How does a binder hold a surface that is already comfortable in water? This site on a MepB family protein from Staphylococcus is largely polar, with an acidic stretch, exposed loop backbone and a few hydrophobic side chains. Any polar group that a binder buries gives up water and needs a new partner.

Target sequence: MITINNNSNSLFNKLKETKLAFSFEALNIENWNQAYEAINFMFNHVTFKSRLARKTPKKRGYFVAIWRKNDQGNNVPFNYDEMEDKLVINILDGVKKGQFIFQKEILMRKNILSSEKQKGKMAFRVYPSWEKDLNKTAKLTQKWQLDYFVDLSYDVDEQKLIELYT

Starting nanobody (VHH): QGQLVESGGGLVQPGGSLRLSCADAGSISSNDIAAWYRQAPGKERELVARINSSGDTYYADFVKGRFTISRDNAKSTLYLQMNSLKPEDTAMYYCARLVSSGDGSRWYWGQGTRVTVSA

Predicted structure:
């Protein structure tokens, strides 16, 4: 059995203590994006990518990279077809902990994944519920992202967690 | 990785059967997942069935025991046995493989084979 020993693992271990009964299946550790603890896994026949977002100085929210190398060795965004079903963005910031569990359809609609019409993004920012005093653009981003967010700092909304993971 | 090539589609009457095949030229690792998806005109692509390297299977609810995913390791071929076909099953059927490696994971897709179920 392959296990991970990175900072993200503390959040996944917390999920094992919930009604979700979380376990990793088909765990894969990526060679690139390692600064963001990049892994892939399956759970209940749903496929996932996972990243740990990073706090950056002087900016609200948390930064995360999500890219791959193309055949020429250049960094490119993922497209919709190649992406796993869901993307987990882990946040660990002292006592403040949480996960965004995005489905790939919303990532496409928000132009994070590439489509025939538009090139996606290789990185983006996430704004957990505890991020306050955001500018207008960041507030709009937080608004849609919070539909996919579960706060793991204290009590866990297990109904929402289950909905997002399935 | 290599090319996924589907075959076995065609026109069939309701209640009939078809067996879809997918030639898989790529390597199979212990973390790879093979799948069949379908897409009807004007609809989103949806999962039909998945099978992992250990032979564990998963079926979408609409399958209701009518389809069976299987794999012949000696021939490197993925199958979908489709029985009791209904007009609602009319779609392009795609073979897919989730390939996982140290470089990450990605779904790879075949070109599809058309299944038409009509009276």
């Amino acid at each position: 059995m392959i296990t991970i020993n990175n900072n993200s693992n503390s959040l996944f271990n917390k999920l094992k203590e919930t009604k979700l009964a979380f376990s990793f299946e088909a765990l894969n550790i990526e060679n690139w994006n390692q600064a963001y603890e990049a892994i892939n896994f399956m759970f209940n026949h749903v496929t996932f990518k996972s990243r740990l977002a990073r706090k950056t100085p002087k900016k609200r929210g948390y930064f995360v990279a999500i890219w791959r190398k193309n055949d020429q060795g250049n960094n490119v965004p993922f497209n919709y077809d190649e992406m796993e079903d869901k993307l987990v963005i882990n946040i660990l910031d002292g006592v403040k902990k949480g996960q965004f569990i995005f489905q790939k359809e919303i990532l496409m609609r928000k132009n994070i994944l590439s489509s025939e019409k538009q090139k996606g993004k290789m990185a983006f920012r996430v704004y957990p519920s505890w991020e306050k005093d955001l500018n207008k653009t960041a507030k709009l981003t937080q608004k849609w992202q919070l539909d996919y967010f579960v706060d793991l700092s204290y009590d866990v909304d297990e109904q929402k967690l289950i909905e997002l993971y399935t | 990785q290599g090319q996924l090539v589907e075959s076995g589609g065609g026109l069939v009457q309701p209640g009939g059967s078809l067996r879809l095949s997918c030639a898989d030229a790529g390597s199979i690792s212990s973390n790879d997942i093979a799948a069949w998806y379908r897409q009807a005109p004007g609809k989103e692509r949806e999962l039909v069935a998945r099978i992992n390297s250990s032979g564990d299977t998963y079926y979408a609810d609409f399958v209701k025991g009518r389809f069976t995913i299987s794999r012949d390791n000696a021939k490197s071929t993925l199958y979908l046995q489709m029985n009791s076909l209904k007009p609602e099953d009319t779609a392009m059927y795609y073979c897919a493989r989730l390939v996982s490696s140290g470089d990450g994971s990605r779904w790879y897709w075949g070109q599809g084979t058309r299944v038409t179920v009509s009276a």

Residues are numbered sequentially along each chain, without an antibody scheme. The structures and the effect of every substitution are computed predictions, not measurements. Each design is built on and compared with the best so far, called the template.

## Design 1: position 101

After S101T, how well does the nanobody bind? Probably far less well. In CDR3, Ser101 hydrogen-bonds through its backbone to the target's Asn28, whereas the threonine variant cannot be placed reliably. Threonine offers the same backbone groups, so that contact does not explain the loss. The starting sequence remains the template.

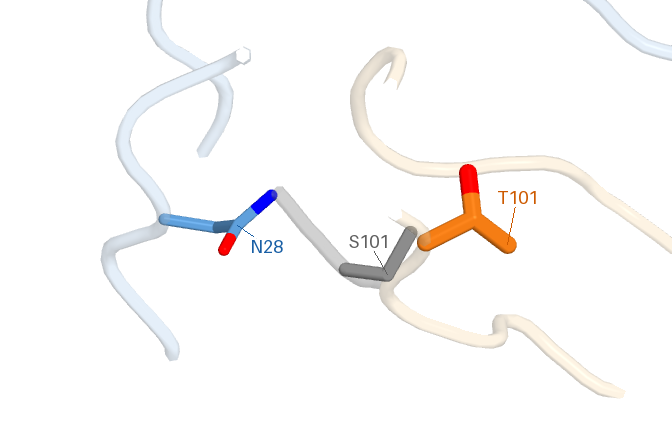
S101T beside target Asn28, with the old side chain gray, the new one orange and the target blue. These views use one predicted model apiece and draw its polar contacts as dashes; the description keeps to bonds found in a majority of the models.

## Design 2: positions 52, 98 and 102

How do N52T, L98H and G102S look for binding? Very promising: predicted binding improves greatly.

Leu98 lies against the target's Thr47 and Glu84. His98 still touches Glu84 and also hydrogen-bonds to it, plausibly suiting a carboxylate better than a hydrocarbon does. In CDR2, Thr52 grazes target Met42, where Asn52 has no steady partner. Ser102 keeps glycine's backbone bonds to target Asn31, and the binder's Trp107 gains a hydrogen bond to target Thr47. The credit cannot be divided here, and all three substitutions enter the template.

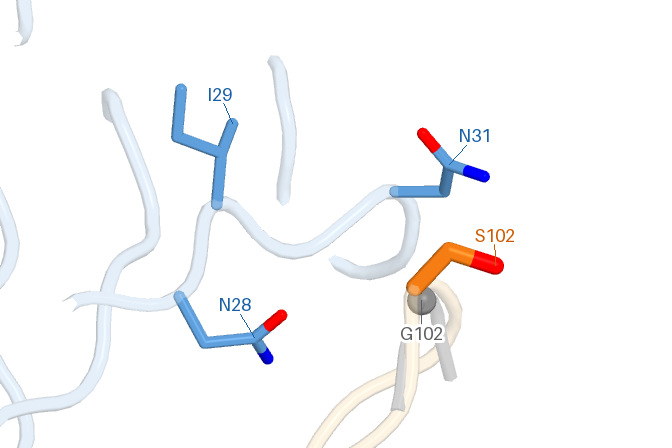
G102S with target Asn28, Ile29 and Asn31.

## Design 3: positions 58, 100 and 104

With Y58H, S100A and G104S, does the binder become less sticky? No, it is predicted to be about equally sticky, and the template stays.

His58 keeps tyrosine's contact with target His45 and adds a hydrogen bond. Ala100 touches target Asn28 but lacks the hydroxyl that bonds to Asn28 and Asn40. Where Gly104 only skims the target, Ser104 bonds to its Glu30 and Lys49 and meets Trp32. The binder's Asp103 also gains a backbone bond to target Asn31. Gains and losses may cancel.

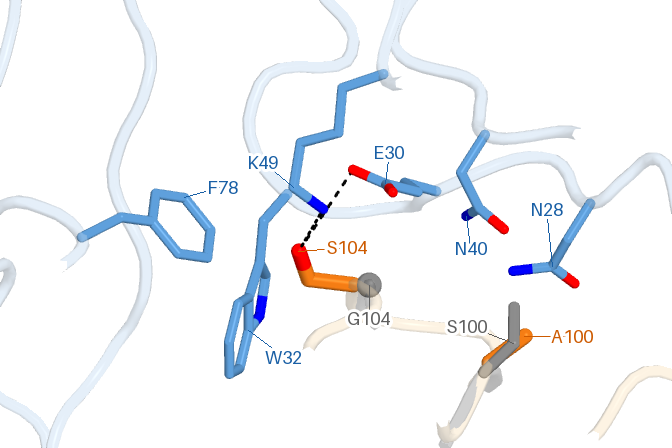
G104S and S100A among target Asn28, Glu30, Trp32, Asn40 and Lys49.

## Design 4: position 102

Is S102L good or bad for binding? Bad, by prediction, so serine stays. Leu102 preserves the backbone bonds to target Asn31, but its neighbours suffer: Ser101 loses its bond to target Asn28, and Asp103 leaves target Trp32. The bulkier side chain may shift the loop.

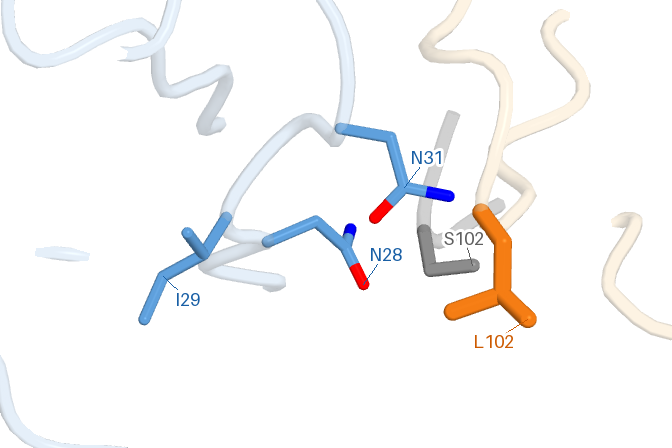
S102L with target Asn28, Ile29 and Asn31.

## Design 5: position 105

How well does the nanobody bind after S105R? Probably far less well, and the substitution is dropped. Ser105 hydrogen-bonds to the target's Glu30, Asn40, Lys49 and Glu84, while the arginine variant has no dependable bound arrangement. The acids might seem to invite a positive charge, but a small hydroxyl can both donate and accept bonds. Arginine is probably too long, and may repel Lys49.

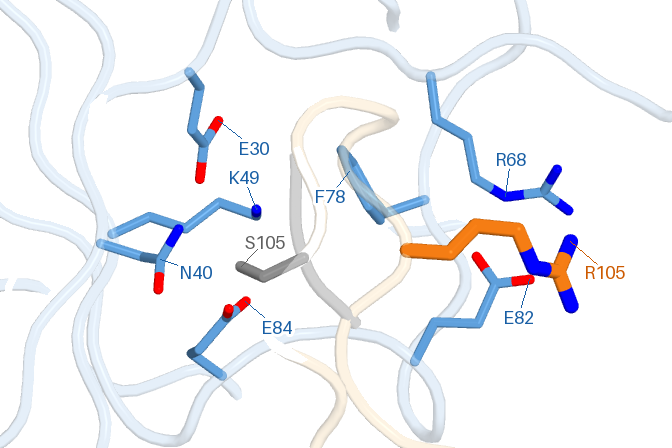
S105R laid onto the template's pose, among target Glu30, Asn40, Lys49, Arg68 and Glu84.

## Design 6: position 105 again

How does S105Q look for binding? Very poor: predicted binding deteriorates sharply, so Ser105 stays. Glutamine is neutral and can donate and accept hydrogen bonds, yet serine's network gives way to an uncertain complex. Charge alone therefore cannot explain both replacements, and excess length is the likelier shared problem.

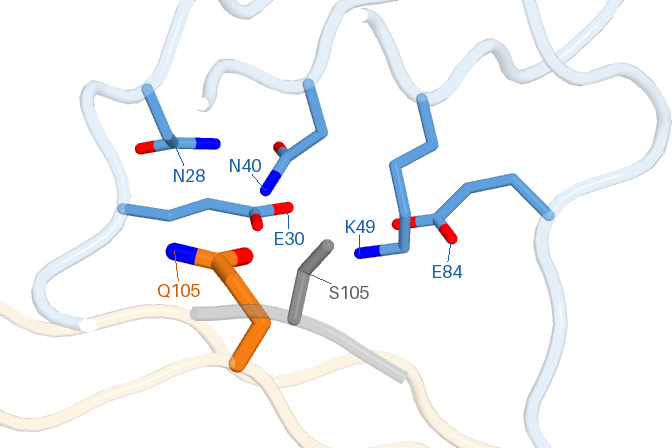
S105Q with target Asn28, Glu30, Asn40, Lys49 and Glu84.

## Design 7: position 100

Does S100T make the binder less sticky? Yes, it is predicted to, and it is not kept. Ser100 hydrogen-bonds to target Asn28 and Asn40, whereas Thr100 merely rests against Asn28. The hydroxyl survives, but the added methyl may turn it away from its partners.

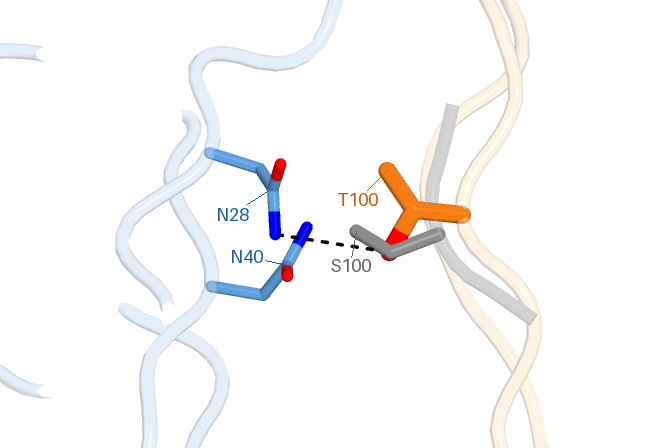
S100T beside target Asn28 and Asn40.

## Design 8: positions 102, 104 and 107

Are S102E, G104H and W107F good or bad for binding? Together they are predicted to be bad, leaving the template unchanged.

Glu102 retains the backbone bonds to target Asn31, and the binder's Asp103 gains one. His104 presses against target Trp32, Arg68 and Phe78, where glycine hardly engages the surface. Phe107 keeps tryptophan's contacts with target Thr47 and Glu82 and adds Met83 and Glu84, but without the indole NH it loses the hydrogen bond to Thr47. That loss may outweigh the added packing, though no substitution is isolated.

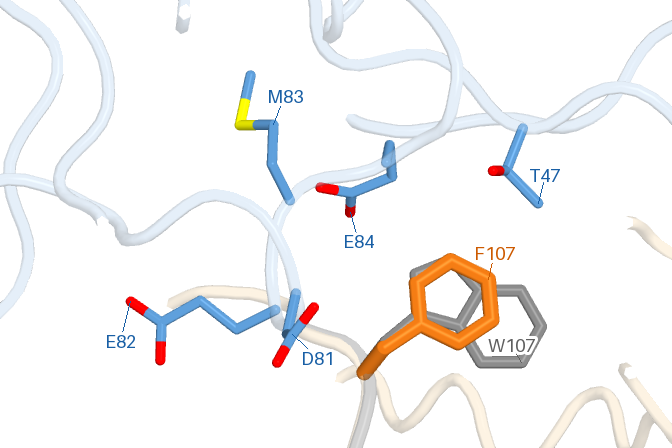
W107F with target Thr47 and Asp81 through Glu84.

## Design 9: position 101

After S101T on the present template, how well does the nanobody bind? Probably better than before, and Thr101 is carried forward.

Its backbone bond to target Asn28 persists. Elsewhere, the binder's Asp103 gains a backbone bond to target Asn31, and its Arg106 stops pressing against the similarly charged Arg68 of the target. Branched threonine may favor a loop shape that allows both changes. The same substitution is very harmful in design 1, so its effect appears to depend on one or more of Thr52, His98 and Ser102.

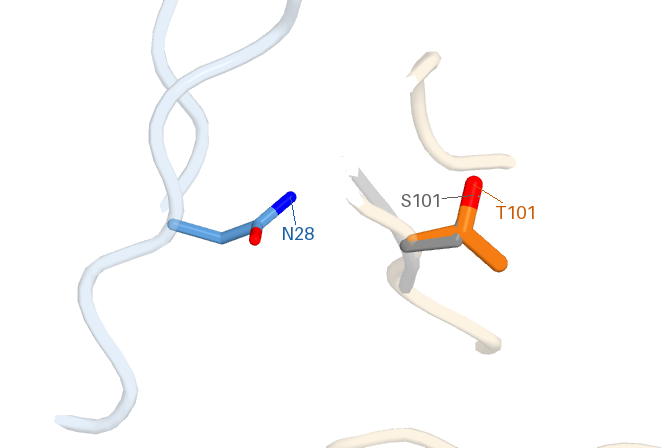
S101T beside target Asn28.

## Design 10: positions 32, 98 and 101

How do D32N, H98V and T101S look for binding? Very poor: expected binding falls steeply, and none is kept. Asp32 in CDR1 has no regular target contact to lose. Valine cannot reproduce His98's hydrogen bond to target Glu84, and Ser101 undoes the previous gain beside target Asn28. With no trustworthy complex, their shares remain unclear.

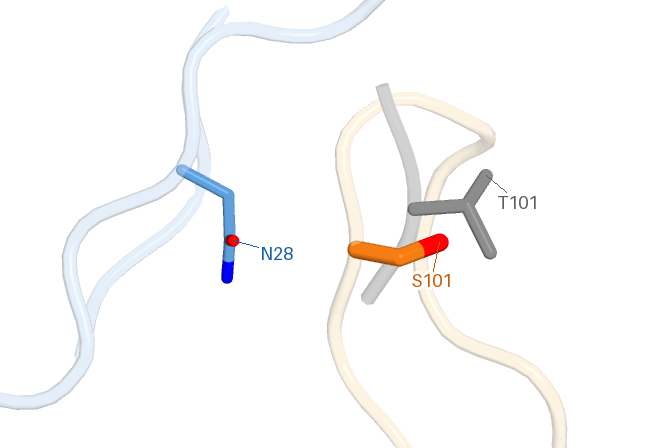
T101S beside target Asn28.

## Design 11: positions 98, 103 and 107

With H98L, D103N and W107F, is the binder less sticky? Yes, far less by prediction, so the template stands. The substitutions remove the side-chain groups bonding His98 to target Glu84 and Trp107 to target Thr47, and neutralize Asp103 beside target Trp32. Any could contribute, and the variant's placement is too uncertain to show new contacts.

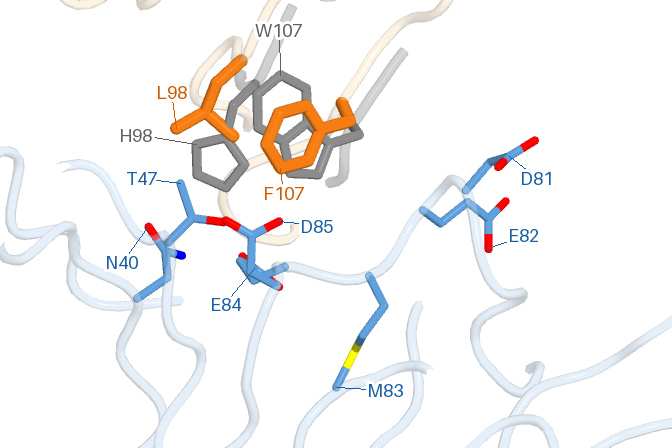
W107F and H98L with target Asn40, Thr47 and Asp81 through Asp85.

## Design 12: position 98

Is H98R good or bad for binding? Very bad, according to the prediction, and histidine stays. His98 fits against target Thr47 while bonding to Glu84. Arginine could in principle form a salt bridge with that acid, but no convincing complex emerges. The position seems to need histidine's compact shape as well as a donor.

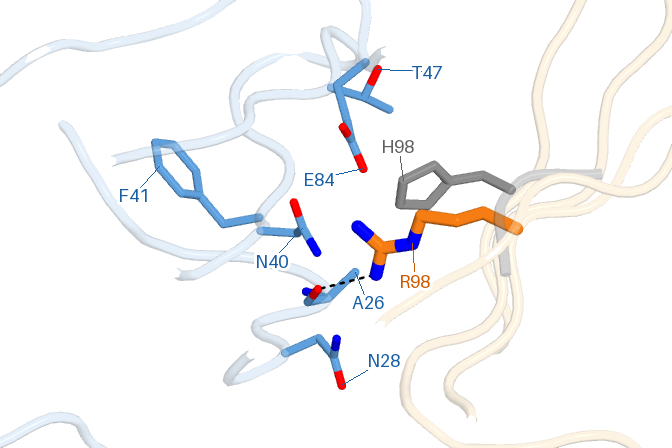
H98R among target Asn28, Asn40, Thr47 and Glu84.

## Design 13: positions 50, 101 and 105

After R50K, T101Q and S105R, how well does the nanobody bind? Probably far less well; it has no reliable placement and is set aside. Arg50 in CDR2 bonds to the backbone of target His45 and pairs with Asp85, a double role that lysine may struggle to fill. Gln101 replaces the branched residue beside target Asn28. However, S105R is very damaging alone in design 5, so its companions cannot be judged.

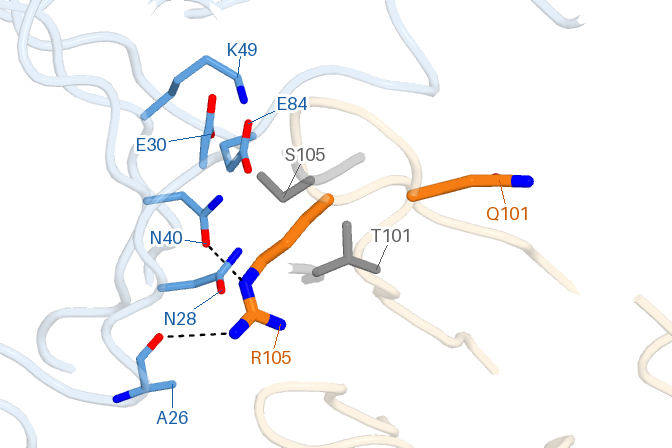
S105R and T101Q with target Asn28, Glu30, Asn40, Lys49 and Glu84.

## Design 14: positions 57, 100 and 104

How do T57S, S100D and G104H look for binding? Very poor: modelled binding drops sharply, the complex is unresolved, and the template stays. Thr57 only brushes target His45, as Gly104 does target Asn28, Glu30 and Trp32. Ser100 bonds to target Asn40, and aspartate would replace its hydroxyl with a charge that is costly to bury. His104 is accommodated in design 8, which casts some suspicion on Asp100 without isolating it.

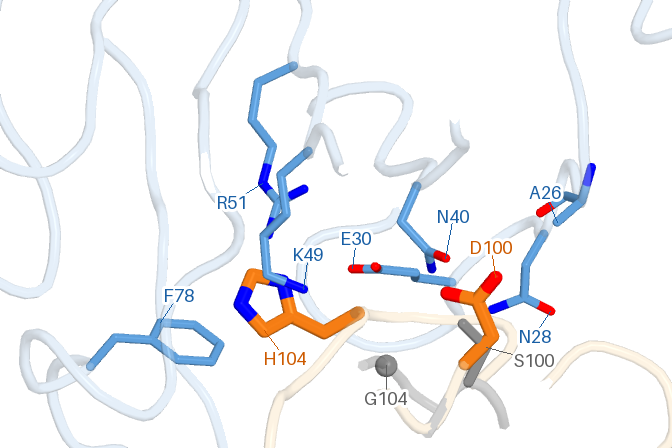
S100D and G104H laid onto the template's pose, near target Asn28, Glu30, Asn40, Lys49 and Phe78.

## Design 15: positions 57, 102 and 107

Do T57H, S102N and W107K make the binder less sticky? Yes, much less is expected, and all are discarded. Thr57 has little contact with target His45, and Ser102 holds target Asn31 through its backbone. Trp107 lays a broad ring against target Thr47 and Glu82, which flexible lysine probably cannot replace despite the nearby acids. That explanation is tentative, since this combined variant yields no credible bound structure.

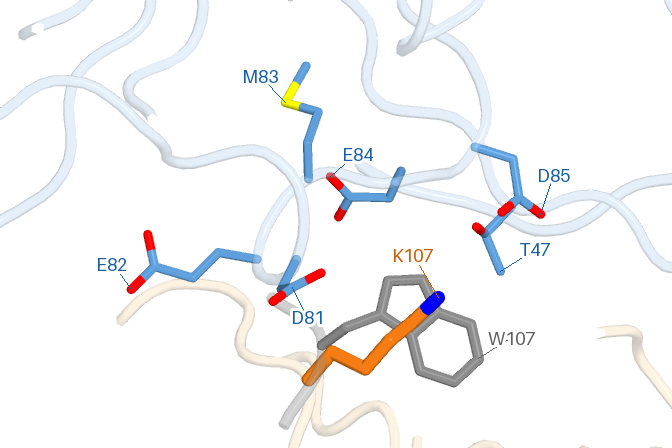
W107K with target Thr47 and Asp81 through Asp85.

## Design 16: positions 102, 103 and 107

Are S102G, D103N and W107F good or bad for binding? They are predicted to be very bad, and are not adopted.

Gly102 keeps the backbone bonds to target Asn31. Asn103 retains aspartate's contacts with target Trp32 but loses its backbone bond to Asn31. Phe107 still lies against target Thr47 and Glu82 and reaches Glu84, but forfeits the Thr47 hydrogen bond. These lost bonds and glycine's flexibility may together loosen the loop.

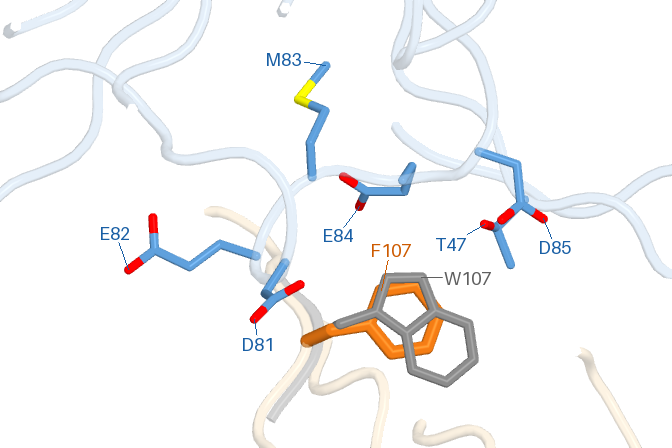
W107F beside target Thr47 and Asp81 through Asp85.

## Design 17: position 98

After H98L alone, how well does the nanobody bind? Probably far less well, so His98 stays. Leucine cannot supply histidine's hydrogen bond to target Glu84, and no dependable complex is found. The starting nanobody does accommodate Leu98, but alongside Ser101. Designs 1, 11 and 17 all pair Leu98 with Thr101 and fare very badly, suggesting that threonine's benefit depends on His98.

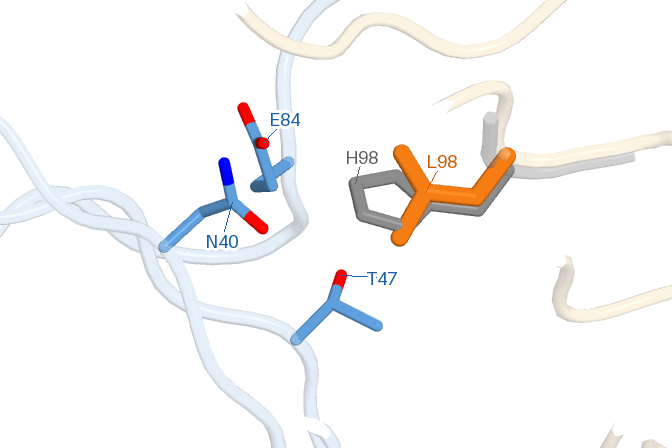
H98L with target Asn40, Thr47 and Glu84.

## What this target wants

The best overall is design 9, carrying N52T, L98H, S101T and G102S: QGQLVESGGGLVQPGGSLRLSCADAGSISSNDIAAWYRQAPGKERELVARITSSGDTYYADFVKGRFTISRDNAKSTLYLQMNSLKPEDTAMYYCARHVSTSDGSRWYWGQGTRVTVSA

It is predicted to bind far better than the starting nanobody, with moderate confidence in the modelled interface.

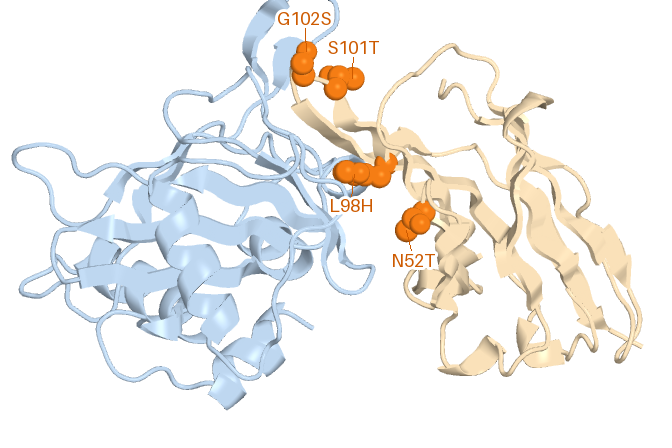
The whole final complex, with the target pale blue, the binder pale orange and side chains that differ from the start as orange spheres.

The predictions favor an interface carried mainly by CDR3. They prefer histidine at 98 to meet target Glu84, a small serine at 105 among target Glu30, Asn40, Lys49 and Glu84, and serine over threonine at 100. Positions 101 to 103 present their backbone to target Asn28, Asn31 and Trp32, doing best with threonine at 101 when His98 is present, and with serine over leucine at 102. Tryptophan at 107 appears to provide both a broad ring and a donor for target Thr47, although it is never replaced alone.

Around this loop, Ile33 and Thr52 cover target Met42, Tyr58 meets target His45, Arg45 and Trp109 engage target Asp81, and Arg50 and Arg106 pair with target Asp85 and Glu82 respectively. None of these modelled roles is tested singly.

The predictions disfavor long side chains at 105, aliphatic ones at 98, and arginine at either position, however inviting the nearby acids look. At the centre of this site they favor compact polar groups positioned to make hydrogen bonds.